Client: What is the target?

Consultant: An MmcQ/YjbR family DNA-binding protein from Intrasporangiaceae. The site combines a strand surface with neighboring loops and is rich in aromatic side chains.

Client: The target sequence is: MELGTIRYHALAKEGAWVDAPWEDQEVAKVADKVFCFLSDTWIGVKCAPSREEADEWLHRFPDDATPMPYLRQHGWNSLRLHGGIPDDQLEEAVDESYRLVVDGLPVARRPHGWSAVTGEATGQEAQ

The starting design, a 65-residue minibinder, is: GPEPYAPVFGPNAGNMSPEEAVRRVRRLWEIAVDVDEEELERVKREAVRDVKRLNAEAEAEEAAQ

In silico complex, binder last:
């Protein structure tokens, strides 16, 4: 999957925006928290609440998934964009990361119309 | 190699000062994690070791080419 495609997918999520916390690195955020680190070859995403569940990605994709440096204990993995992970599973990983991050936000900071059950925000009606 | 570090260091893995690595790890923790200061200090030390290793590997590869 190309970086531009997964970047577009991440930015389509309600309340998502791109920040450059450093001049050479883009991240997708919701409120003040990152849910996807963007790079040409690998993305960083929160796959699970903790390391144990996130390790399931390493078993399924041992050549294309690895614990993300410095965030691994918090369930983050680095996922290869041009490897063996199917595109729909990369998109699902971004979706799950977004859901996990939003669940951790104070209620007032969550996207409008958020449902923890569906992992989606409906946004405002036509405004 | 440096590729799995791309989500954190971007294109600068292999040419990053320890001070910059610590700054990036602190910022990364502010935007990604509800902070445990003891854990943050441990990962800062890990980042310093990692960038020194990645810089040395990059220098060795340049010398071999």
């Amino acid at each position: 999957m190309e970086l531009g495609t997964i970047r577009y997918h991440a930015l389509a999520k309600e309340g998502a925006w791109v920040d450059a916390p450093w001049e050479d690195q883009e991240v997708a955020k919701v409120a003040d928290k990152v849910f996807c680190f963007l790079s040409d070859t690998w993305i960083g995403v929160k796959c699970a609440p903790s390391r144990e569940e996130a390790d399931e990605w390493l078993h399924r994709f041992p050549d294309d998934a690895t614990p993300m440096p410095y965030l691994r204990q918090h369930g983050w993995n680095s996922l290869r964009l041009h490897g063996g992970i199917p595109d729909d599973q990369l998109e699902e990983a971004v979706d799950e990361s977004y859901r996990l991050v939003v669940d951790g936000l104070p209620v007032a900071r969550r996207p409008h119309g958020w449902s923890a059950v569906t992992g989606e925000a409906t946004g405002q009606e036509a405004q | 190699g440096p590729e799995p570090y791309a989500p954190v260091f971007g294109p600068n893995a292999g040419n990053m000062s320890p001070e910059e690595a610590v700054r990036r790890v602190r910022r990364l923790w502010e935007i990604a994690v509800d902070v445990d200061e003891e854990e943050l200090e441990r990962v800062k030390r890990e980042a310093v070791r990692d960038v020194k290793r990645l810089n040395a590997e990059a220098e060795a590869e340049e010398a071999a080419q």

How should I read your answers?

Consultant: All structures and outcomes here are unverified predictions from a structural model, not measurements. Each mutant is compared with the reference, the best design so far. Edits are always in the binder, and the residues they contact are the target's.

Client: Take alanine 6 to threonine and valine 33 to histidine.

Consultant: Ala6 only grazes the target, while Val33 rests against target His74. The mutant is predicted to bind about as well, so the starting design remains the reference. Thr6 meets Pro69 and His33 hydrogen-bonds to His74, but binder Tyr5 trades Pro69 and Tyr70 for other partners, so gains and losses may cancel.

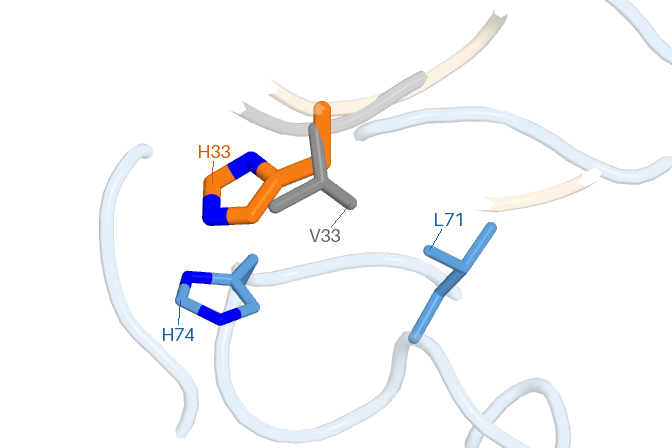
Valine 33 to histidine beside target Leu71 and His74, with the old side chain gray, the new one orange and target residues blue. These views use one predicted model apiece and draw its polar contacts as dashes; the description keeps to bonds found in a majority of the models.

Client: What about arginine 24 to valine and aspartate 50 to isoleucine?

Consultant: Arg24 lies against target Trp22, and Asp50 hydrogen-bonds to Tyr70. The pair is predicted to be harmful and is dropped. The mutant cannot be placed reliably on the target. Isoleucine cannot make Asp50's hydrogen bond, which may matter, but either edit could be responsible.

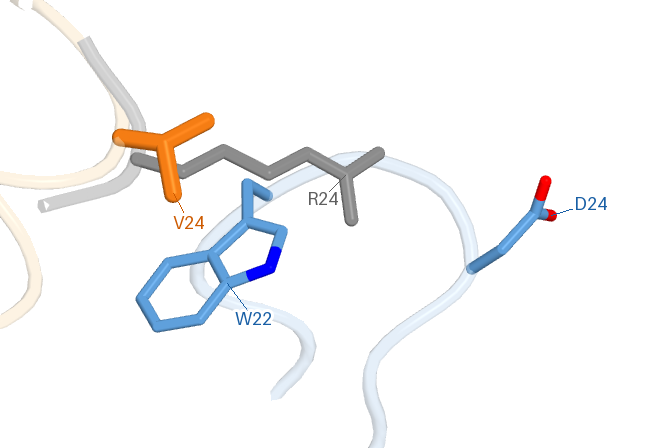
Arginine 24 to valine, with target Trp22 and Asp24.

Client: And proline 7 to leucine with leucine 28 to glutamine?

Consultant: Pro7 touches target Trp42, Ile43, Gly44 and Met68; Leu28 touches Trp22, Phe37 and Leu71. This mutant is predicted to bind more tightly and becomes the reference. Leu7 gives up Gly44 but reaches Phe37 and Ser78, while Gln28 keeps Phe37 and Leu71. The longer leucine may fill this largely hydrophobic patch better, though the edits share the credit.

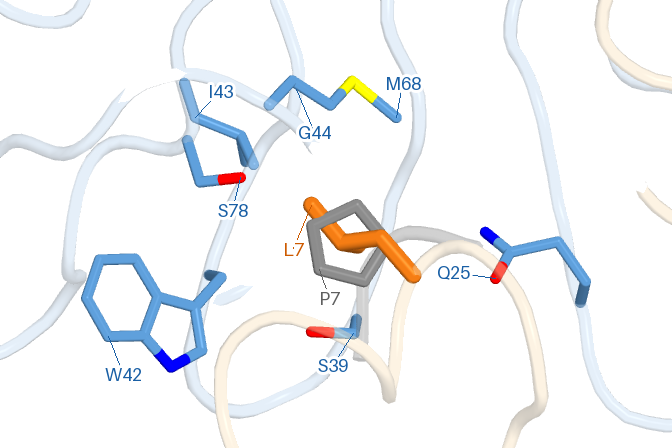
Proline 7 to leucine among target residues including Trp42, Ile43, Met68 and Ser78.

Client: How do glutamine 28 to aspartate and glutamate 30 to glycine fare?

Consultant: Gln28 contacts target Phe37 and Leu71, and Glu30 has a backbone hydrogen bond with Lys33. Predicted binding is far weaker, so neither is kept. No dependable binding arrangement emerges. Aspartate would put a charge among hydrophobic residues, and glycine could loosen the binder's second helix.

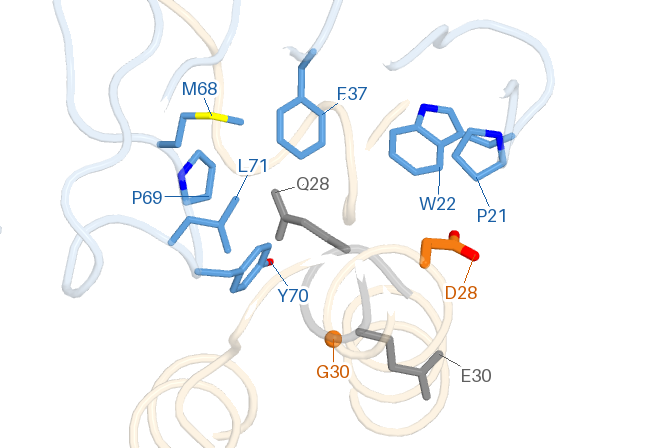
Glutamine 28 to aspartate and glutamate 30 to glycine, near target Trp22, Phe37 and Leu71.

Client: What happens with arginine 27 to isoleucine and arginine 42 to lysine?

Consultant: Arg27 touches target Pro21 and Trp22 and hydrogen-bonds to the Pro21 backbone; Arg42 has no lasting contact. Together the edits are predicted to stabilize the complex, and both enter the reference. Ile27 sits against Trp22, while Lys42 stays off the interface. Binder Gln28 gains Trp22 and a hydrogen bond to the Pro69 backbone. A compact hydrophobic group beside the tryptophan may let the helix settle better.

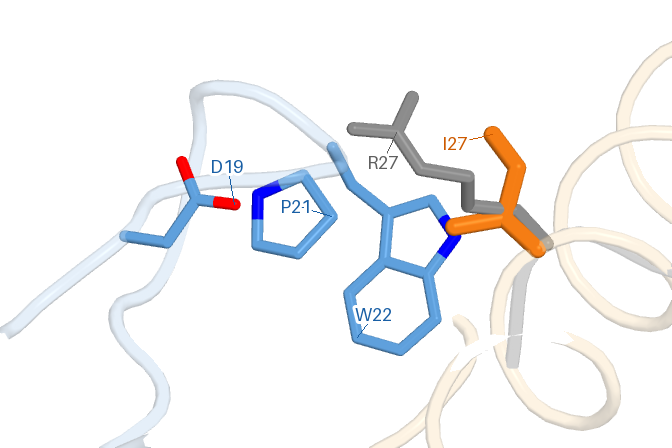
Arginine 27 to isoleucine, with target Asp19, Pro21 and Trp22.

Client: Consider alanine 32 to tryptophan and valine 33 to threonine.

Consultant: Ala32 nestles against target Leu71 and Trp76. Val33 touches His74 and has a backbone hydrogen bond with Lys33. The mutant is predicted to bind worse, and the reference stands. Trp32 adds His74, but Thr33 loses it, and binder Trp29 leaves Tyr70. The bulky ring may displace its neighbors.

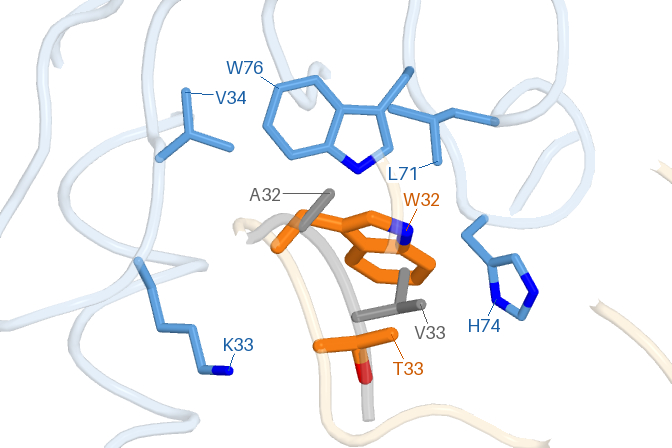
Alanine 32 to tryptophan and valine 33 to threonine, near target Lys33, Leu71, His74 and Trp76.

Client: What of arginine 24 to histidine and glutamine 28 to asparagine?

Consultant: Arg24 engages target Trp22 and forms a salt bridge with target Asp24. Gln28 touches Trp22, Phe37 and Leu71 and bonds to the Pro69 backbone. Weaker binding is predicted, so both are discarded. His24 still touches Trp22 but loses the salt bridge, and Asn28 retains only Phe37. One carbon shorter, asparagine probably cannot reach glutamine's other partners.

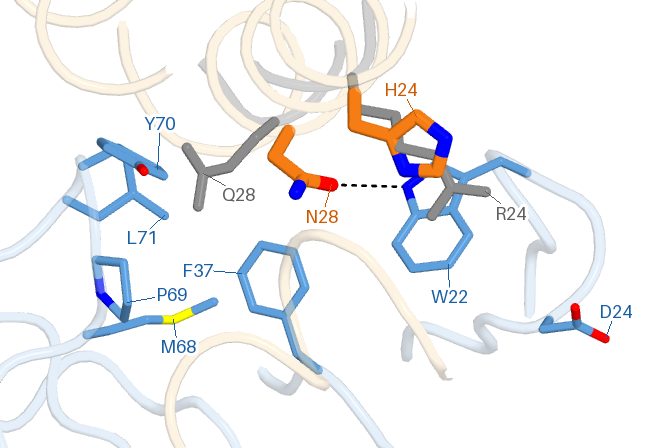
Glutamine 28 to asparagine and arginine 24 to histidine, near target Trp22, Asp24, Phe37 and Pro69.

Client: And arginine 23 to methionine with arginine 24 to isoleucine?

Consultant: Arg23 merely brushes target Pro21, while Arg24 has its salt bridge and its Trp22 contact. These edits are predicted to be helpful and are carried forward. Met23 makes no persistent contact, and Ile24 lies against Trp22. Binder Val8 gains Pro69 and a backbone hydrogen bond with Trp22, and binder Ile27 reaches Pro21. A snugger hydrophobic fit around Trp22 may outweigh the lost salt bridge.

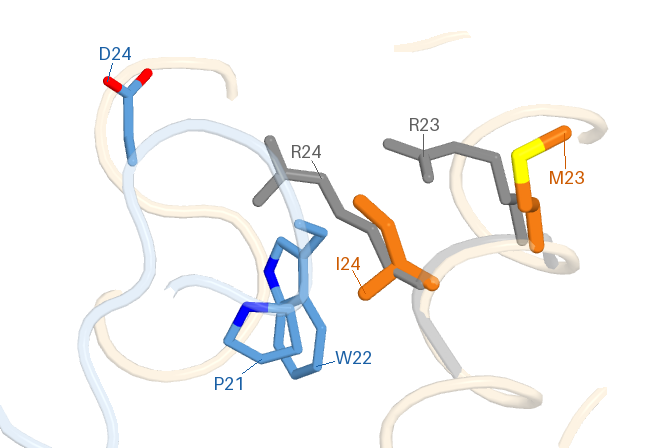
Arginine 24 to isoleucine and arginine 23 to methionine, with target Pro21, Trp22 and Asp24.

Client: How about glutamate 39 to glycine and glutamate 46 to glutamine?

Consultant: Glu39 hydrogen-bonds to target His74; Glu46 touches Tyr70 and pairs with Arg72. The mutant is predicted to bind better and takes over as the reference. Gly39 leaves the interface, and binder Asp36 now bonds to His74. Gln46 keeps Tyr70 without the salt bridge. Removing two negative charges might suit this acidic target, but the contacts do not clearly explain the gain.

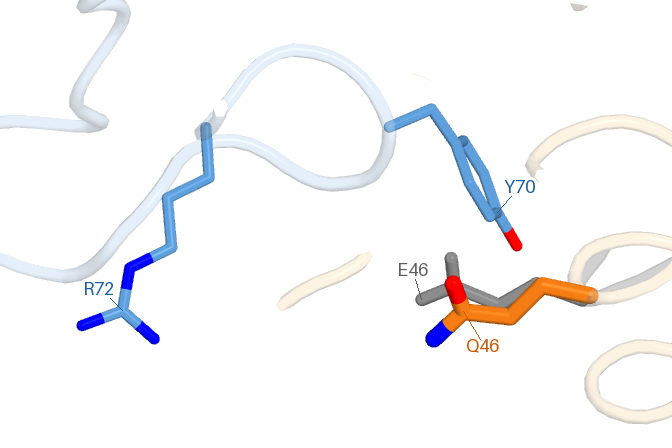
Glutamate 46 to glutamine beside target Tyr70 and Arg72.

Client: What do glutamine 28 to arginine and alanine 47 to valine do?

Consultant: Gln28 spans target Trp22, Phe37, Leu71 and the Pro69 backbone, and Ala47 touches Tyr70. They are predicted to destabilize the complex greatly and are rejected. Val47 keeps Tyr70, but Arg28 holds only Phe37, and binder Leu7 loses Trp42 and Ile43. A long, charged side chain probably fits poorly in this hydrophobic recess, though valine's bulk may contribute.

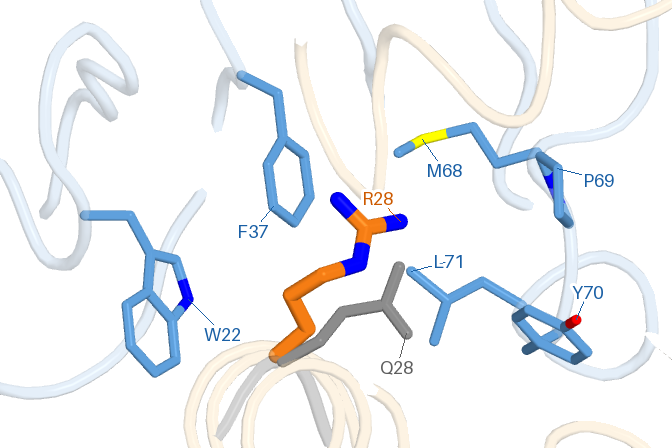
Glutamine 28 to arginine among target Trp22, Phe37, Pro69 and Leu71.

Client: Take aspartate 36 to serine and glutamine 46 to aspartate.

Consultant: Asp36 hydrogen-bonds to target His74, and Gln46 leans on Tyr70. The prediction is much weaker binding, leaving the reference unchanged. Ser36 loses His74, Asp46 still touches Tyr70, and binder Trp29 lets go of Tyr70 and Leu71. With binder Glu39 already gone, losing Asp36 may leave His74 without a hydrogen-bond partner; the restored charge at 46 could also hurt.

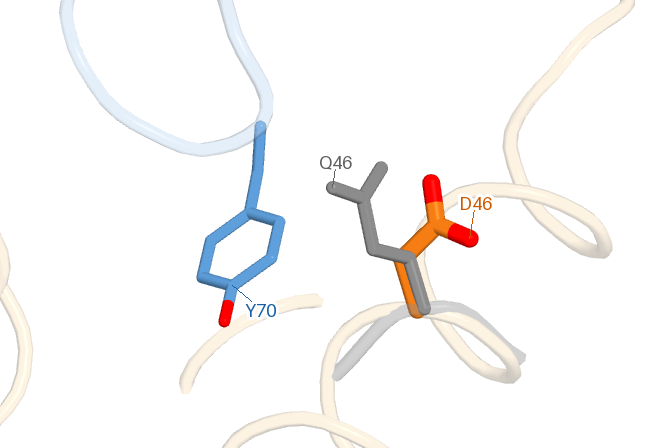
Glutamine 46 to aspartate beside target Tyr70.

Client: What about alanine 6 to leucine and isoleucine 27 to glutamate?

Consultant: Ala6 skims target Gln25 and Trp42, whereas Ile27 fits against Pro21 and Trp22. This pair is predicted to be very harmful and is not adopted. Leu6 finds no regular partner, Glu27 hardly reaches either ring, and binder Gln28 loses its Pro69 bond. A carboxylate is probably a poor match for that nonpolar surface.

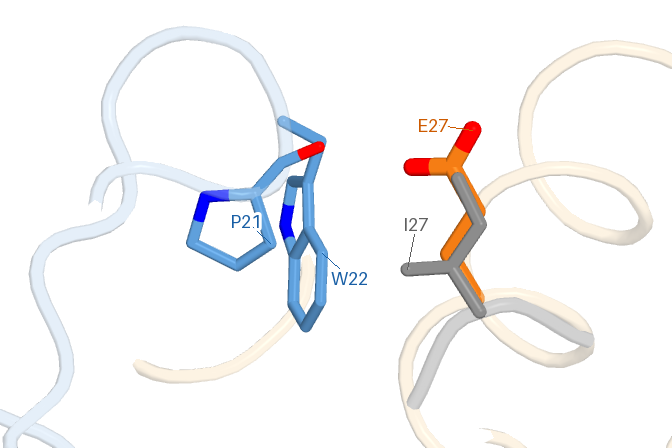
Isoleucine 27 to glutamate, with target Pro21 and Trp22.

Client: And valine 25 to isoleucine with valine 43 to isoleucine?

Consultant: Both valines touch target Tyr70. The mutant is predicted to bind far worse, so the valines stay. Both isoleucines still meet Tyr70, but binder Gln28 and Trp29 lose their hydrogen bonds to the target backbone. The space around the tyrosine may be too tight for two extra carbons.

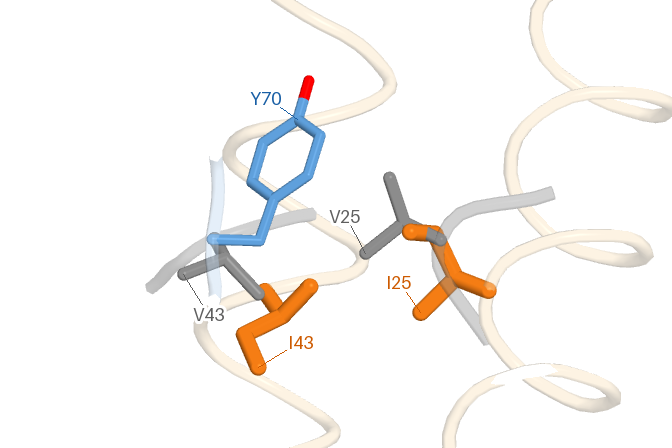
Valine 25 to isoleucine and valine 43 to isoleucine around target Tyr70.

Client: How do isoleucine 24 to arginine and tryptophan 29 to tyrosine fare?

Consultant: Ile24 touches target Trp22. Trp29 contacts Tyr70, Leu71 and His74 and hydrogen-bonds to the Tyr70 backbone. The edits are predicted to destabilize the complex, and neither is retained. Tyr29 keeps the bond but loses the Tyr70 packing. Arg24 still meets Trp22, yet the contacts that binder Val8 and Ile27 gained alongside Ile24 disappear, suggesting isoleucine supports them.

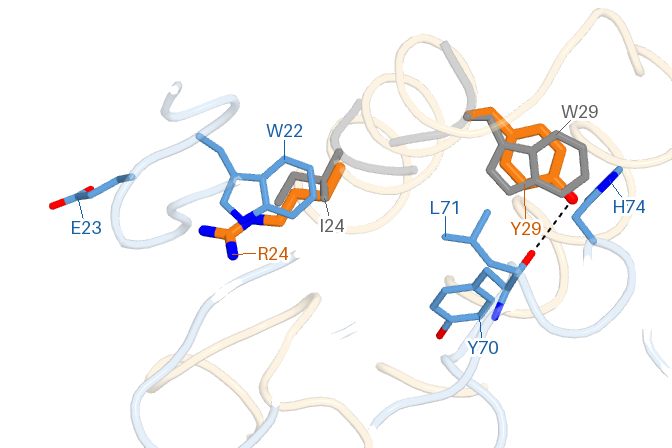
Tryptophan 29 to tyrosine and isoleucine 24 to arginine, near target Trp22, Tyr70, Leu71 and His74.

Client: Consider valine 8 to lysine and isoleucine 27 to glutamine.

Consultant: Val8 touches target Pro69 and Tyr70 and has its backbone bond with Trp22; Ile27 covers Pro21 and Trp22. This mutant is predicted to bind far more weakly and is set aside. Lys8 disengages, Gln27 scarcely reaches Trp22, and binder Leu7 loses Phe37 and Ile43. Both positions seem to prefer nonpolar side chains, though their effects cannot be separated.

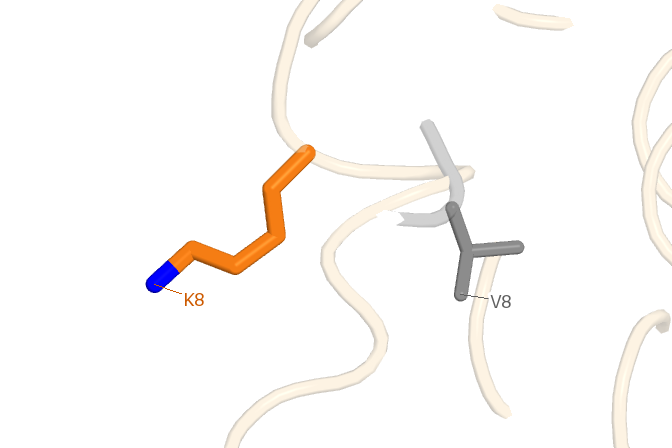
Valine 8 to lysine, with the old binder overlaid on the new pose and no target residue near enough to draw.

Client: What happens with tryptophan 29 to threonine and isoleucine 31 to tryptophan?

Consultant: Trp29 lies across target Tyr70, Leu71 and His74. Ile31 touches Pro21, Lys29 and Val34, bonding backbone to backbone with Val34. Much worse binding is predicted, and the reference holds. Trp31 keeps those contacts and adds Val27, but Thr29 only grazes Leu71. Threonine is probably too small to replace the indole ring.

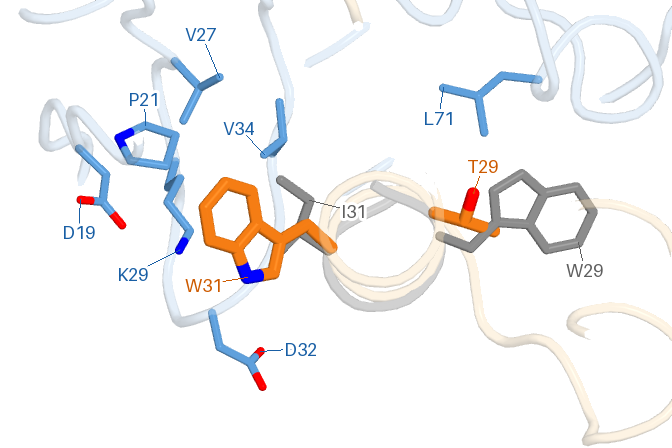
Isoleucine 31 to tryptophan and tryptophan 29 to threonine, near target Pro21, Val27, Val34 and Leu71.

Client: Which design is best overall?

Consultant: The one carrying Leu7, Met23, Ile24, Ile27, Gln28, Gly39, Lys42 and Gln46. It is predicted to bind far better than the start, with a confidently modelled interface.

Its sequence is: GPEPYALVFGPNAGNMSPEEAVMIVRIQWEIAVDVDEEGLEKVKRQAVRDVKRLNAEAEAEEAAQ

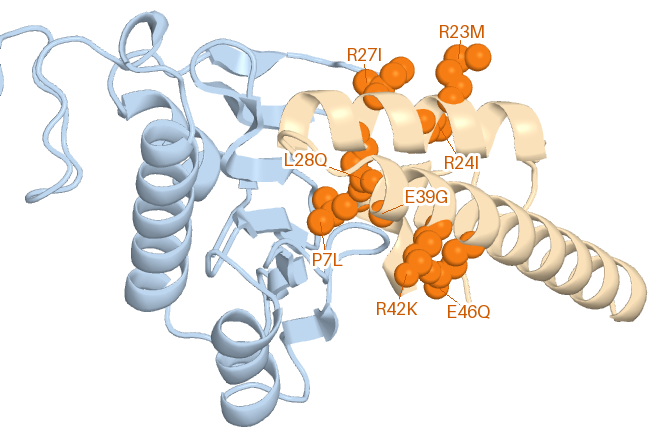
The final complex, with the target pale blue, the binder pale orange and side chains that differ from the start as orange spheres.

Client: So what does this target want from a binder?

Consultant: The predictions favor hydrophobic coverage with a few well-placed hydrogen bonds, although paired edits leave individual contributions uncertain. On the binder, that means leucine at 7 for the target's Phe37, Trp42 and Met68 patch, valine at 8 against Pro69, and isoleucines at 24 and 27 against Trp22. Glutamine at 28 and tryptophan at 29 combine packing with bonds to the target backbone, while Ile31 pairs with the Val34 strand.

Target Tyr70 appears best surrounded by compact binder residues, Val25, Val43 and Ala47, along with Gln46 and a hydrogen bond from Asp50. Binder Asp36 supplies the partner for target His74.

The predictions argue against charged or polar side chains at binder positions 8 and 27, a shorter or charged one at 28, a smaller one at 29, and extra bulk at 32 or around target Tyr70.